# A Minibinder for a MarR Family Regulator

The target was a MarR family winged helix-turn-helix transcriptional regulator from Rhodobacterales, and the binder was a helical protein of 79 residues.

Target sequence: MTEPSALPNMPGHLIRLMQQHATAVFHEAMRREGQEITPVQFAAMVVLAERPGLDQAGLARAIAHDRATIGGVVRRLVEKGAISRVPDLDDRRAFRLELTLEGSDWLAQLQPLVARVQDSILDGLEPGERATLMALMRKLVVRKG

Starting binder sequence: SSSETQEILRRFYDILSDLLEYIEKNSNGSDIDKILIEMAKSIRNSVEKYLRKGGGVSPLALAFVARQILEIRRAFASN

A model of the two together, with the target as the first chain:
């Protein structure tokens, strides 16, 4: 095979293009709804709703992101009033993260919008193709994890 | 509904006000007490803003307020 090495045929490149696509679909949907939030910020809010009281390192592990990126996410969500840093009541030298009332309400408003985004990411695939793609992606991710 | 949500928010406001009064009267000025007072004040301020705006707030947000109130009570009782 003399021509298979072209960039469009590399799995790593295709995965990067798919990630860019998912981010673009998310961003456009939020823009249309007047919402200023990124996918990683949304994920952080979901995790904190389910597991309140994580510190920043715990949040980074829970959403599988590097700590430097999560530091910026936390700072931005605090600035927006969506989460707060509160002293750990059992270890006052530590801080924990939790949603505010405003953040909890905002998350509830975002959830149906984000659900539509997830559906739109796979637009253009038949239902059977969607199911196959999801299964294959989970197979690869579970082996890594 | 918006009417039911507003009634629940009024109840939370009253509960937080009573909790603050109790903590402030019984506080020894410890760092833990100061933290609990600030947490309760912050939540009550947020509840007050929603009361002034009118309208609704999600059931998940109301559950969050209830959990925070219980946590503050537990922490103060353990102090």
């Amino acid at each position: 095979m003399t021509e298979p090495s072209a960039l469009p045929n590399m799995p790593g490149h295709l995965i990067r293009l798919m990630q860019q696509h998912a981010t673009a679909v998310f961003h456009e949907a939020m823009r249309r709804e007047g919402q200023e939030i990124t996918p990683v910020q949304f994920a952080a809010m979901v995790v904190l709703a389910e597991r309140p009281g994580l510190d920043q390192a715990g949040l980074a592990r829970a959403i599988a992101h590097d700590r430097a990126t999560i530091g910026g996410v936390v700072r931005r969500l605090v600035e927006k009033g969506a989460i707060s840093r509160v002293p750990d009541l059992d270890d006052r030298r530590a801080f924990r993260l939790e949603l505010t009332l405003e953040g909890s309400d905002w998350l509830a408003q975002l959830q149906p919008l984000v659900a539509r985004v997830q559906d739109s990411i796979l637009d253009g695939l038949e239902p059977g193709e969607r199911a196959t793609l999801m299964a294959l992606m989970r197979k690869l991710v579970v082996r890594k994890g | 509904s918006s009417s039911e949500t507003q009634e629940i928010l009024r109840r939370f406001y009253d509960i937080l006000s009573d909790l603050l009064e109790y903590i402030e009267k019984n506080s020894n000025g410890s760092d833990i007490d100061k933290i609990l007072i600030e947490m309760a004040k912050s939540i009550r301020n947020s509840v007050e803003k929603y009361l002034r705006k009118g309208g609704g707030v999600s059931p998940l947000a109301l559950a969050f307020v209830a959990r925070q109130i219980l946590e503050i009570r537990r922490a103060f009782a353990s102090n």

The site on the target spanned two strands (V86 and P87; E98 and L99), the loop between them (including L89 and R92), and a helix bearing L101, E102, S104 and D105. The binder met it with its second and third helices and their connecting loop.

All structures and effects on binding described here came from computation rather than experiment. Each variant was made from the running best and compared with it, and its swaps were carried forward only where stated.

## 1. F64→I

F64, on the binder's third helix, rested against target L99 and S104. Our model estimated that swapping it for isoleucine did not change binding. I64 touched the same pair, and binder R67 reached target P52. The aromatic ring appeared dispensable.

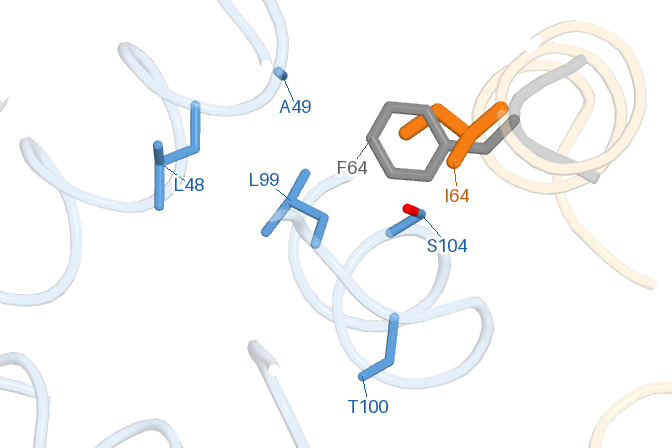
F64→I near target L99, T100 and S104, with the old side chain gray, the new one orange and target residues blue. Each close-up shows one of several predicted models, with close polar atoms joined by dashes; the description keeps to bonds found in a majority of the models.

## 2. I32→R

I32, on the binder's second helix, had no stable contact with the target. What arginine did here, in the prediction, was boost binding. R32 lay against target L89 and formed a salt bridge with D90, probably because its long chain could carry a positive charge to that loop. This variant became the running best.

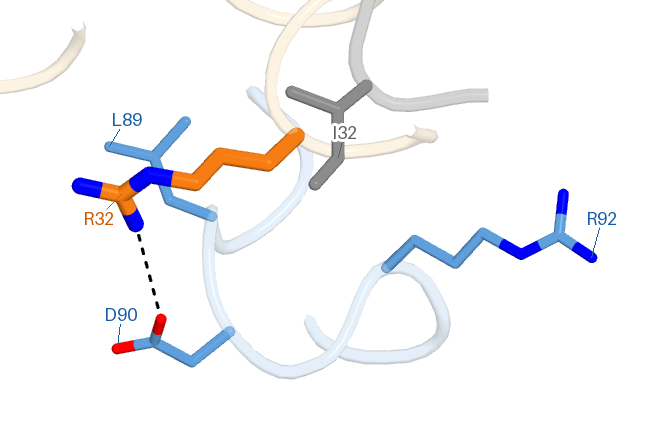
I32→R beside target L89, D90 and R92.

## 3. I35→Y and L60→I

Binder I35, on the second helix, touched target P87 and L89, while L60, on the third, touched target L107 and A108. Predicted binding with tyrosine and isoleucine in their respective places worsened sharply.

Y35 added target V86 to its partners, but I60 only grazed target Q111. Binder D31 and M39 also lost their packing against target R92 and V86. The bulky ring may have displaced its neighbours, or isoleucine's branching may have fitted poorly; the pairing left the cause open.

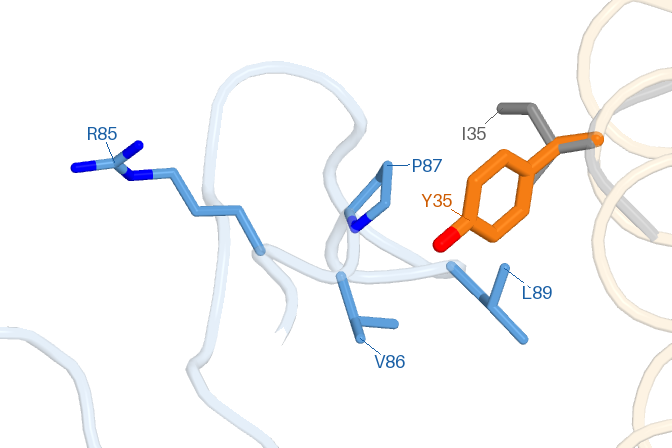
I35→Y beside target V86, P87 and L89.

## 4. I35→R and S46→R

Arginine replaced two residues on the binder's second helix: I35, which covered target P87 and L89, and S46, which touched target L101 and hydrogen-bonded to E102. In the model, this variant looked like a far worse binder than the running best. No reliable bound arrangement emerged. Long, charged chains plausibly suited neither a nonpolar patch nor a serine-sized space, though either swap could have been responsible.

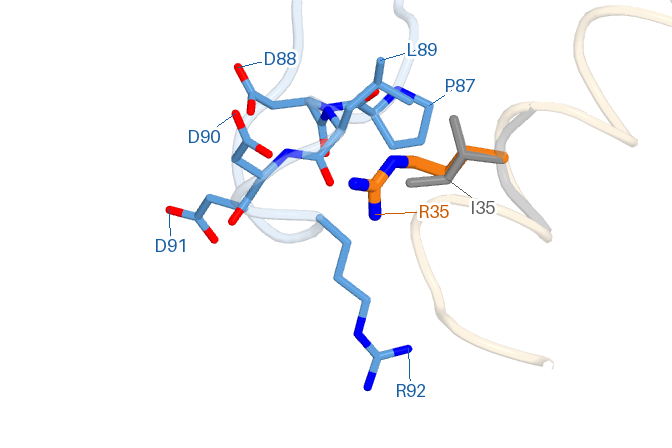
I35→R with target P87, L89 and R92.

## 5. D31→L

D31, on the binder's second helix, lay against target R92 and formed a salt bridge with it. Our model estimated that leucine here diminished binding. L31 still touched R92, so the likely cost was giving up a polar interaction with nothing to replace it.

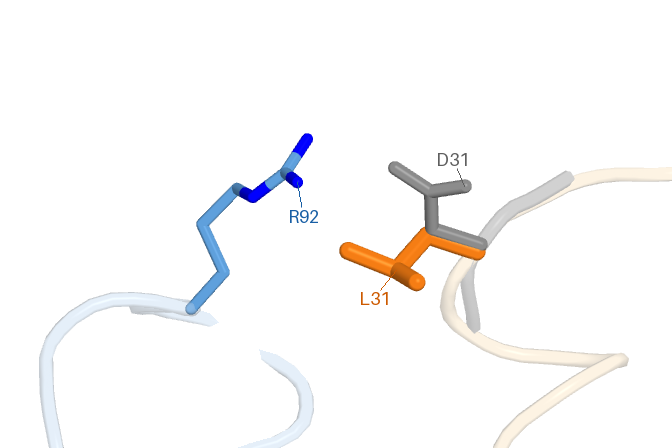
D31→L beside target R92.

## 6. K49→R

K49, on the binder's second helix, formed a salt bridge with target E102. What the swap to arginine did, basically, was leave predicted binding as it was. R49 made the same bridge, suggesting that either positive group served.

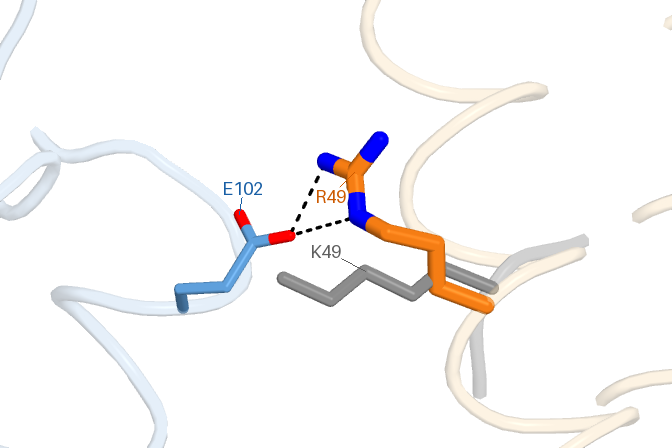
K49→R beside target E102.

## 7. R32→V and V47→G

On the binder's second helix, R32 engaged target L89 and D90, while V47 only brushed target L101. Computed binding with valine at 32 and glycine at 47 fell steeply. The model could not place the binder with any certainty. Valine could not form arginine's salt bridge, and glycine tends to destabilize helices, so either or both may have mattered.

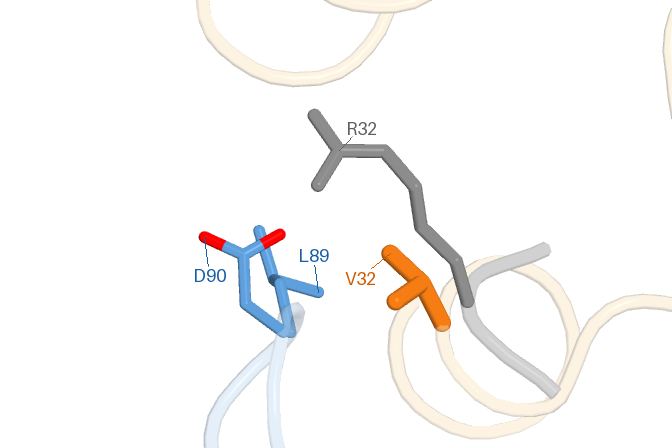
R32→V with target L89 and D90.

## 8. F64→T

In the running best, binder F64 spread across target L99, T100, L101 and S104. The threonine variant looked, by prediction, like a far better binder, and it became the new running best.

T64 touched target S104 and hydrogen-bonded to it. Binder S58, L60 and A61 gained packing against target D105, S104 and L101, respectively, although L60 left target A108. Since isoleucine had made no difference, removing the ring seemed insufficient. More likely, a still smaller side chain with a hydroxyl matched the target's serine and let the helix settle.

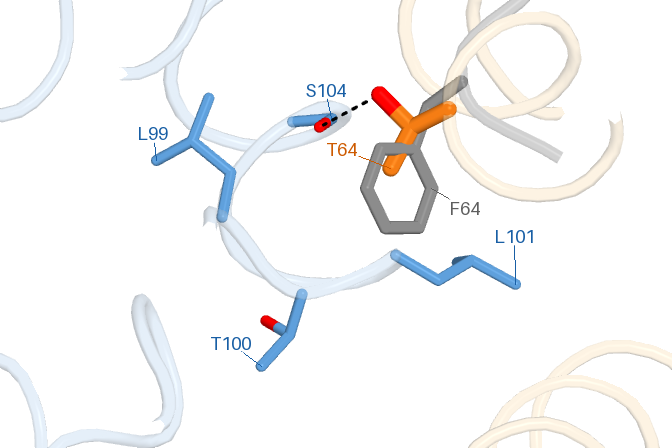
F64→T beside target L99, T100, L101 and S104.

## 9. K49→R and L70→G

Binder K49 now made only glancing contact with target E102, and L70, on the binder's third helix, had no lasting partner on the target. Predicted binding with arginine at 49 and glycine at 70 held. R49 formed a salt bridge with E102, while G70 stayed out of the interface. The bridge appeared to be worth little, unless the glycine offset it.

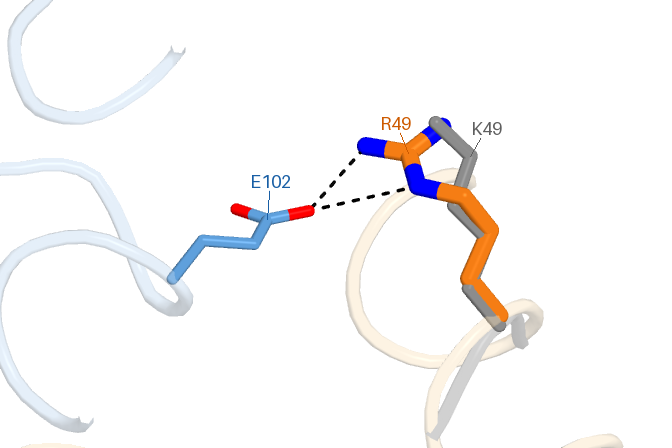
K49→R near target E102.

## 10. T5→D and M39→R

T5, on the binder's first helix, made no consistent target contact; M39, on the second, rested on target V86. Our model estimated that aspartate at 5 and arginine at 39 together boosted binding, and both entered the running best.

R39 kept the V86 contact and added a salt bridge to target E98. Binder Q68 gained packing against E98, while binder V57 parted from target D105. Arginine's mix of hydrocarbon stem and charged tip offered a plausible explanation, but D5, though still outside the interface, was never tested separately.

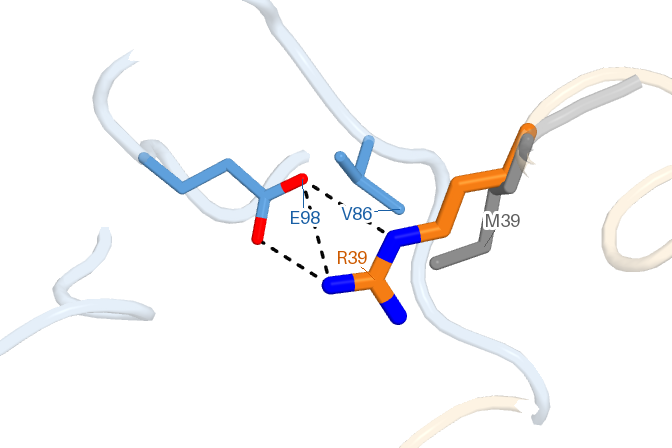
M39→R beside target V86 and E98.

## 11. A61→L

A61, on the binder's third helix, nestled among target L101, S104 and D105. What leucine did there was reduce modelled binding. L61 lost S104, and binder Y50 and Q68 lost packing against target L101 and E98, although binder K49 gained a bridge to target E102. The larger side chain probably wedged the surfaces apart.

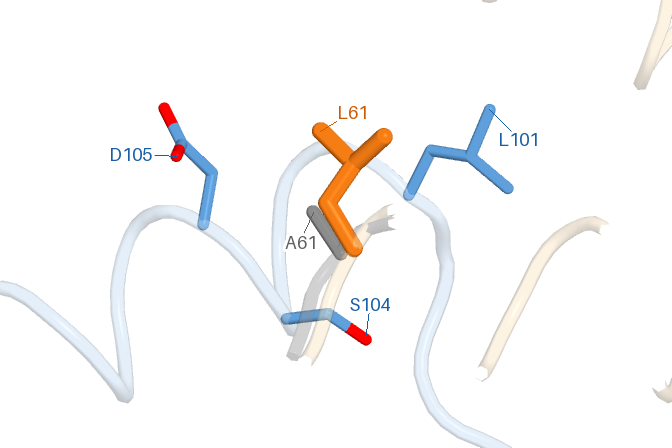
A61→L beside target L101, S104 and D105.

## 12. I35→V

Binder I35 sat against target P87 and L89. Binding with valine in its place was predicted to hold. V35 kept both partners and also touched target R92, so a slightly smaller nonpolar group seemed adequate.

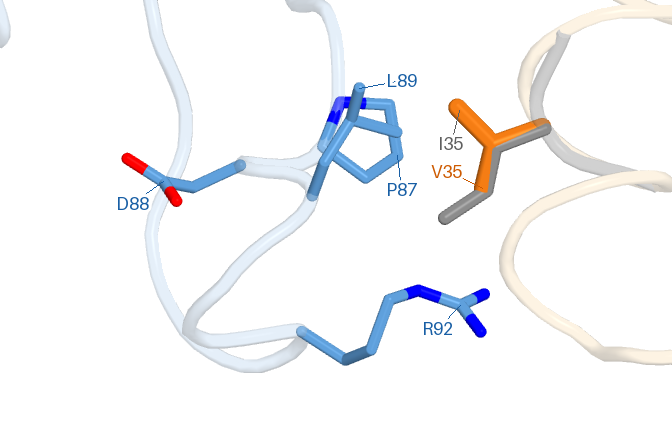
I35→V beside target P87, L89 and R92.

## 13. A61→Y

Tyrosine replaced binder A61, which touched target L101, S104 and D105. This variant looked like a much worse binder than the running best in the model, which found no dependable way to dock it. Together with the leucine result, this suggested that the position had little room to spare.

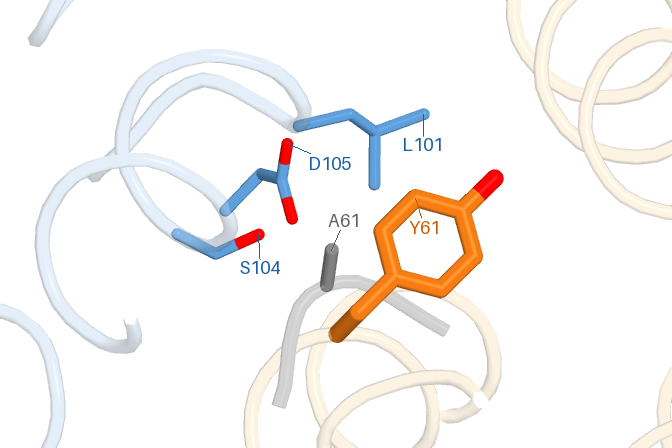
A61→Y with target L101, S104 and D105.

## 14. R39→H

Binder R39 leaned on target V86 and paired with the charge of target E98. Our model estimated that histidine left binding unchanged. H39 kept the V86 contact and hydrogen-bonded to E98, implying that a polar partner could serve without a full salt bridge.

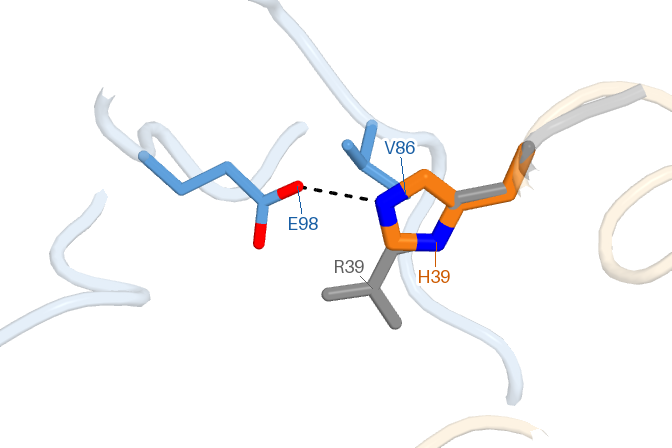
R39→H beside target V86 and E98.

## 15. D31→Y

Binder D31 formed a salt bridge with target R92. What tyrosine did, essentially, was leave computed binding where it stood. Y31 lay against target L89 and R92 and hydrogen-bonded to the backbone of target D88. Unlike leucine, it supplied a new polar link, which may have made up for the lost bridge.

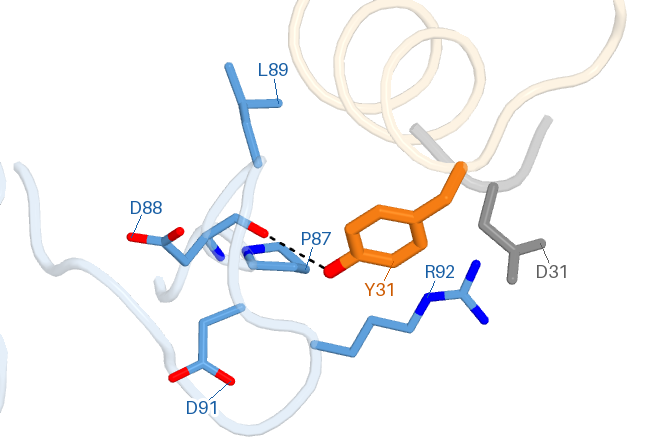
D31→Y beside target D88, L89 and R92.

## 16. L60→E

Binder L60 touched target S104 and L107. Predicted binding with glutamate there stayed level, although E60 only skimmed target S104 and A108. Leucine's packing thus seemed inessential. That cast some suspicion on the tyrosine in variant 3, though both the surrounding design and the swap at 60 differed.

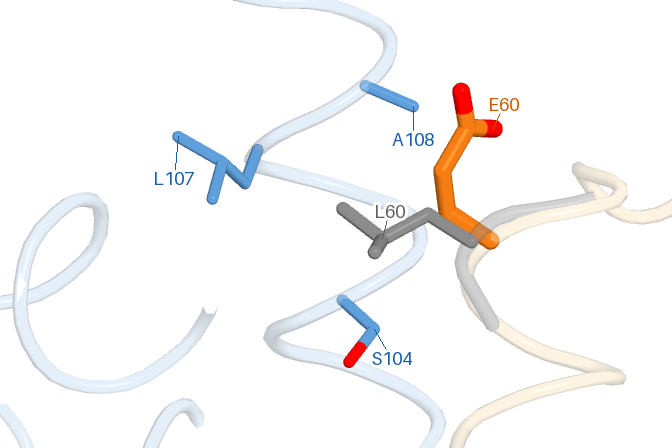
L60→E beside target S104, L107 and A108.

## 17. I35→L

Leucine took the place of binder I35, which lay on target P87 and L89. By prediction, the variant looked like neither a better nor a worse binder than the running best. L35 met the same two residues, so this patch apparently accepted either branching pattern.

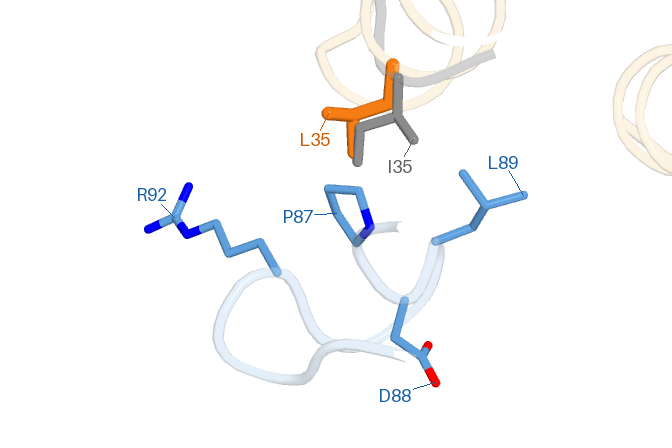
I35→L beside target P87, L89 and R92.

## 18. Y50→L

Y50, on the binder's second helix, touched target L101 and D105 and hydrogen-bonded to the latter. Our model estimated that leucine here greatly diminished binding. L50 retained only L101. Binder V47 gained contact with L101, but binder A61 and Q68 lost packing against target L101 and E98. Tyrosine probably did two jobs, covering a leucine with its ring and reaching an aspartate with its hydroxyl.

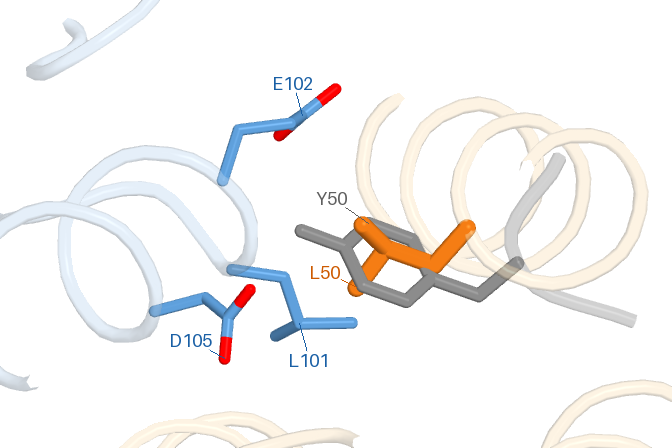
Y50→L beside target L101, E102 and D105.

## The overall best and the target's preferences

The best design was variant 10, carrying T5→D, I32→R, M39→R and F64→T. It was predicted to bind far better than the starting design, with a confidently modelled interface.

Final binder sequence: SSSEDQEILRRFYDILSDLLEYIEKNSNGSDRDKILIERAKSIRNSVEKYLRKGGGVSPLALATVARQILEIRRAFASN

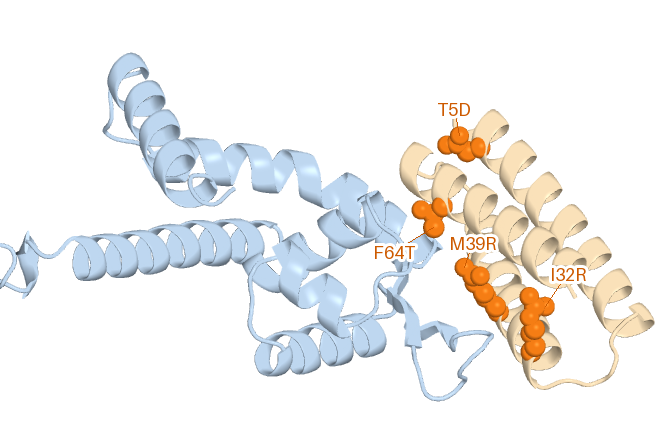
The final complex, with the target pale blue, the binder pale orange and side chains that differ from the start as orange spheres.

Against the target's helix, the predictions favored a close fit with well-placed hydroxyls: tyrosine at binder position 50 for target D105, threonine at 64 for target S104, and a small alanine at 61. Binder S46, S58 and V65 also met this helix, and Q68 met the neighbouring strand, but none was varied alone.

Along the target's strands and loop, they favored an aliphatic residue at binder position 35, and side chains able to make polar links at 31 (aspartate or tyrosine) and apparently at 39 (arginine or histidine). Arginine was preferred at 32, although in the final model it kept its contact with target L89 without the bridge to D90. Binder positions 49 and 60 seemed more tolerant.

The predictions argued against bulk at binder position 61 and leucine at 31 or 50. Less certainly, because these came in paired swaps, they also disfavored tyrosine or arginine at 35, arginine at 46, valine at 32 and glycine at 47.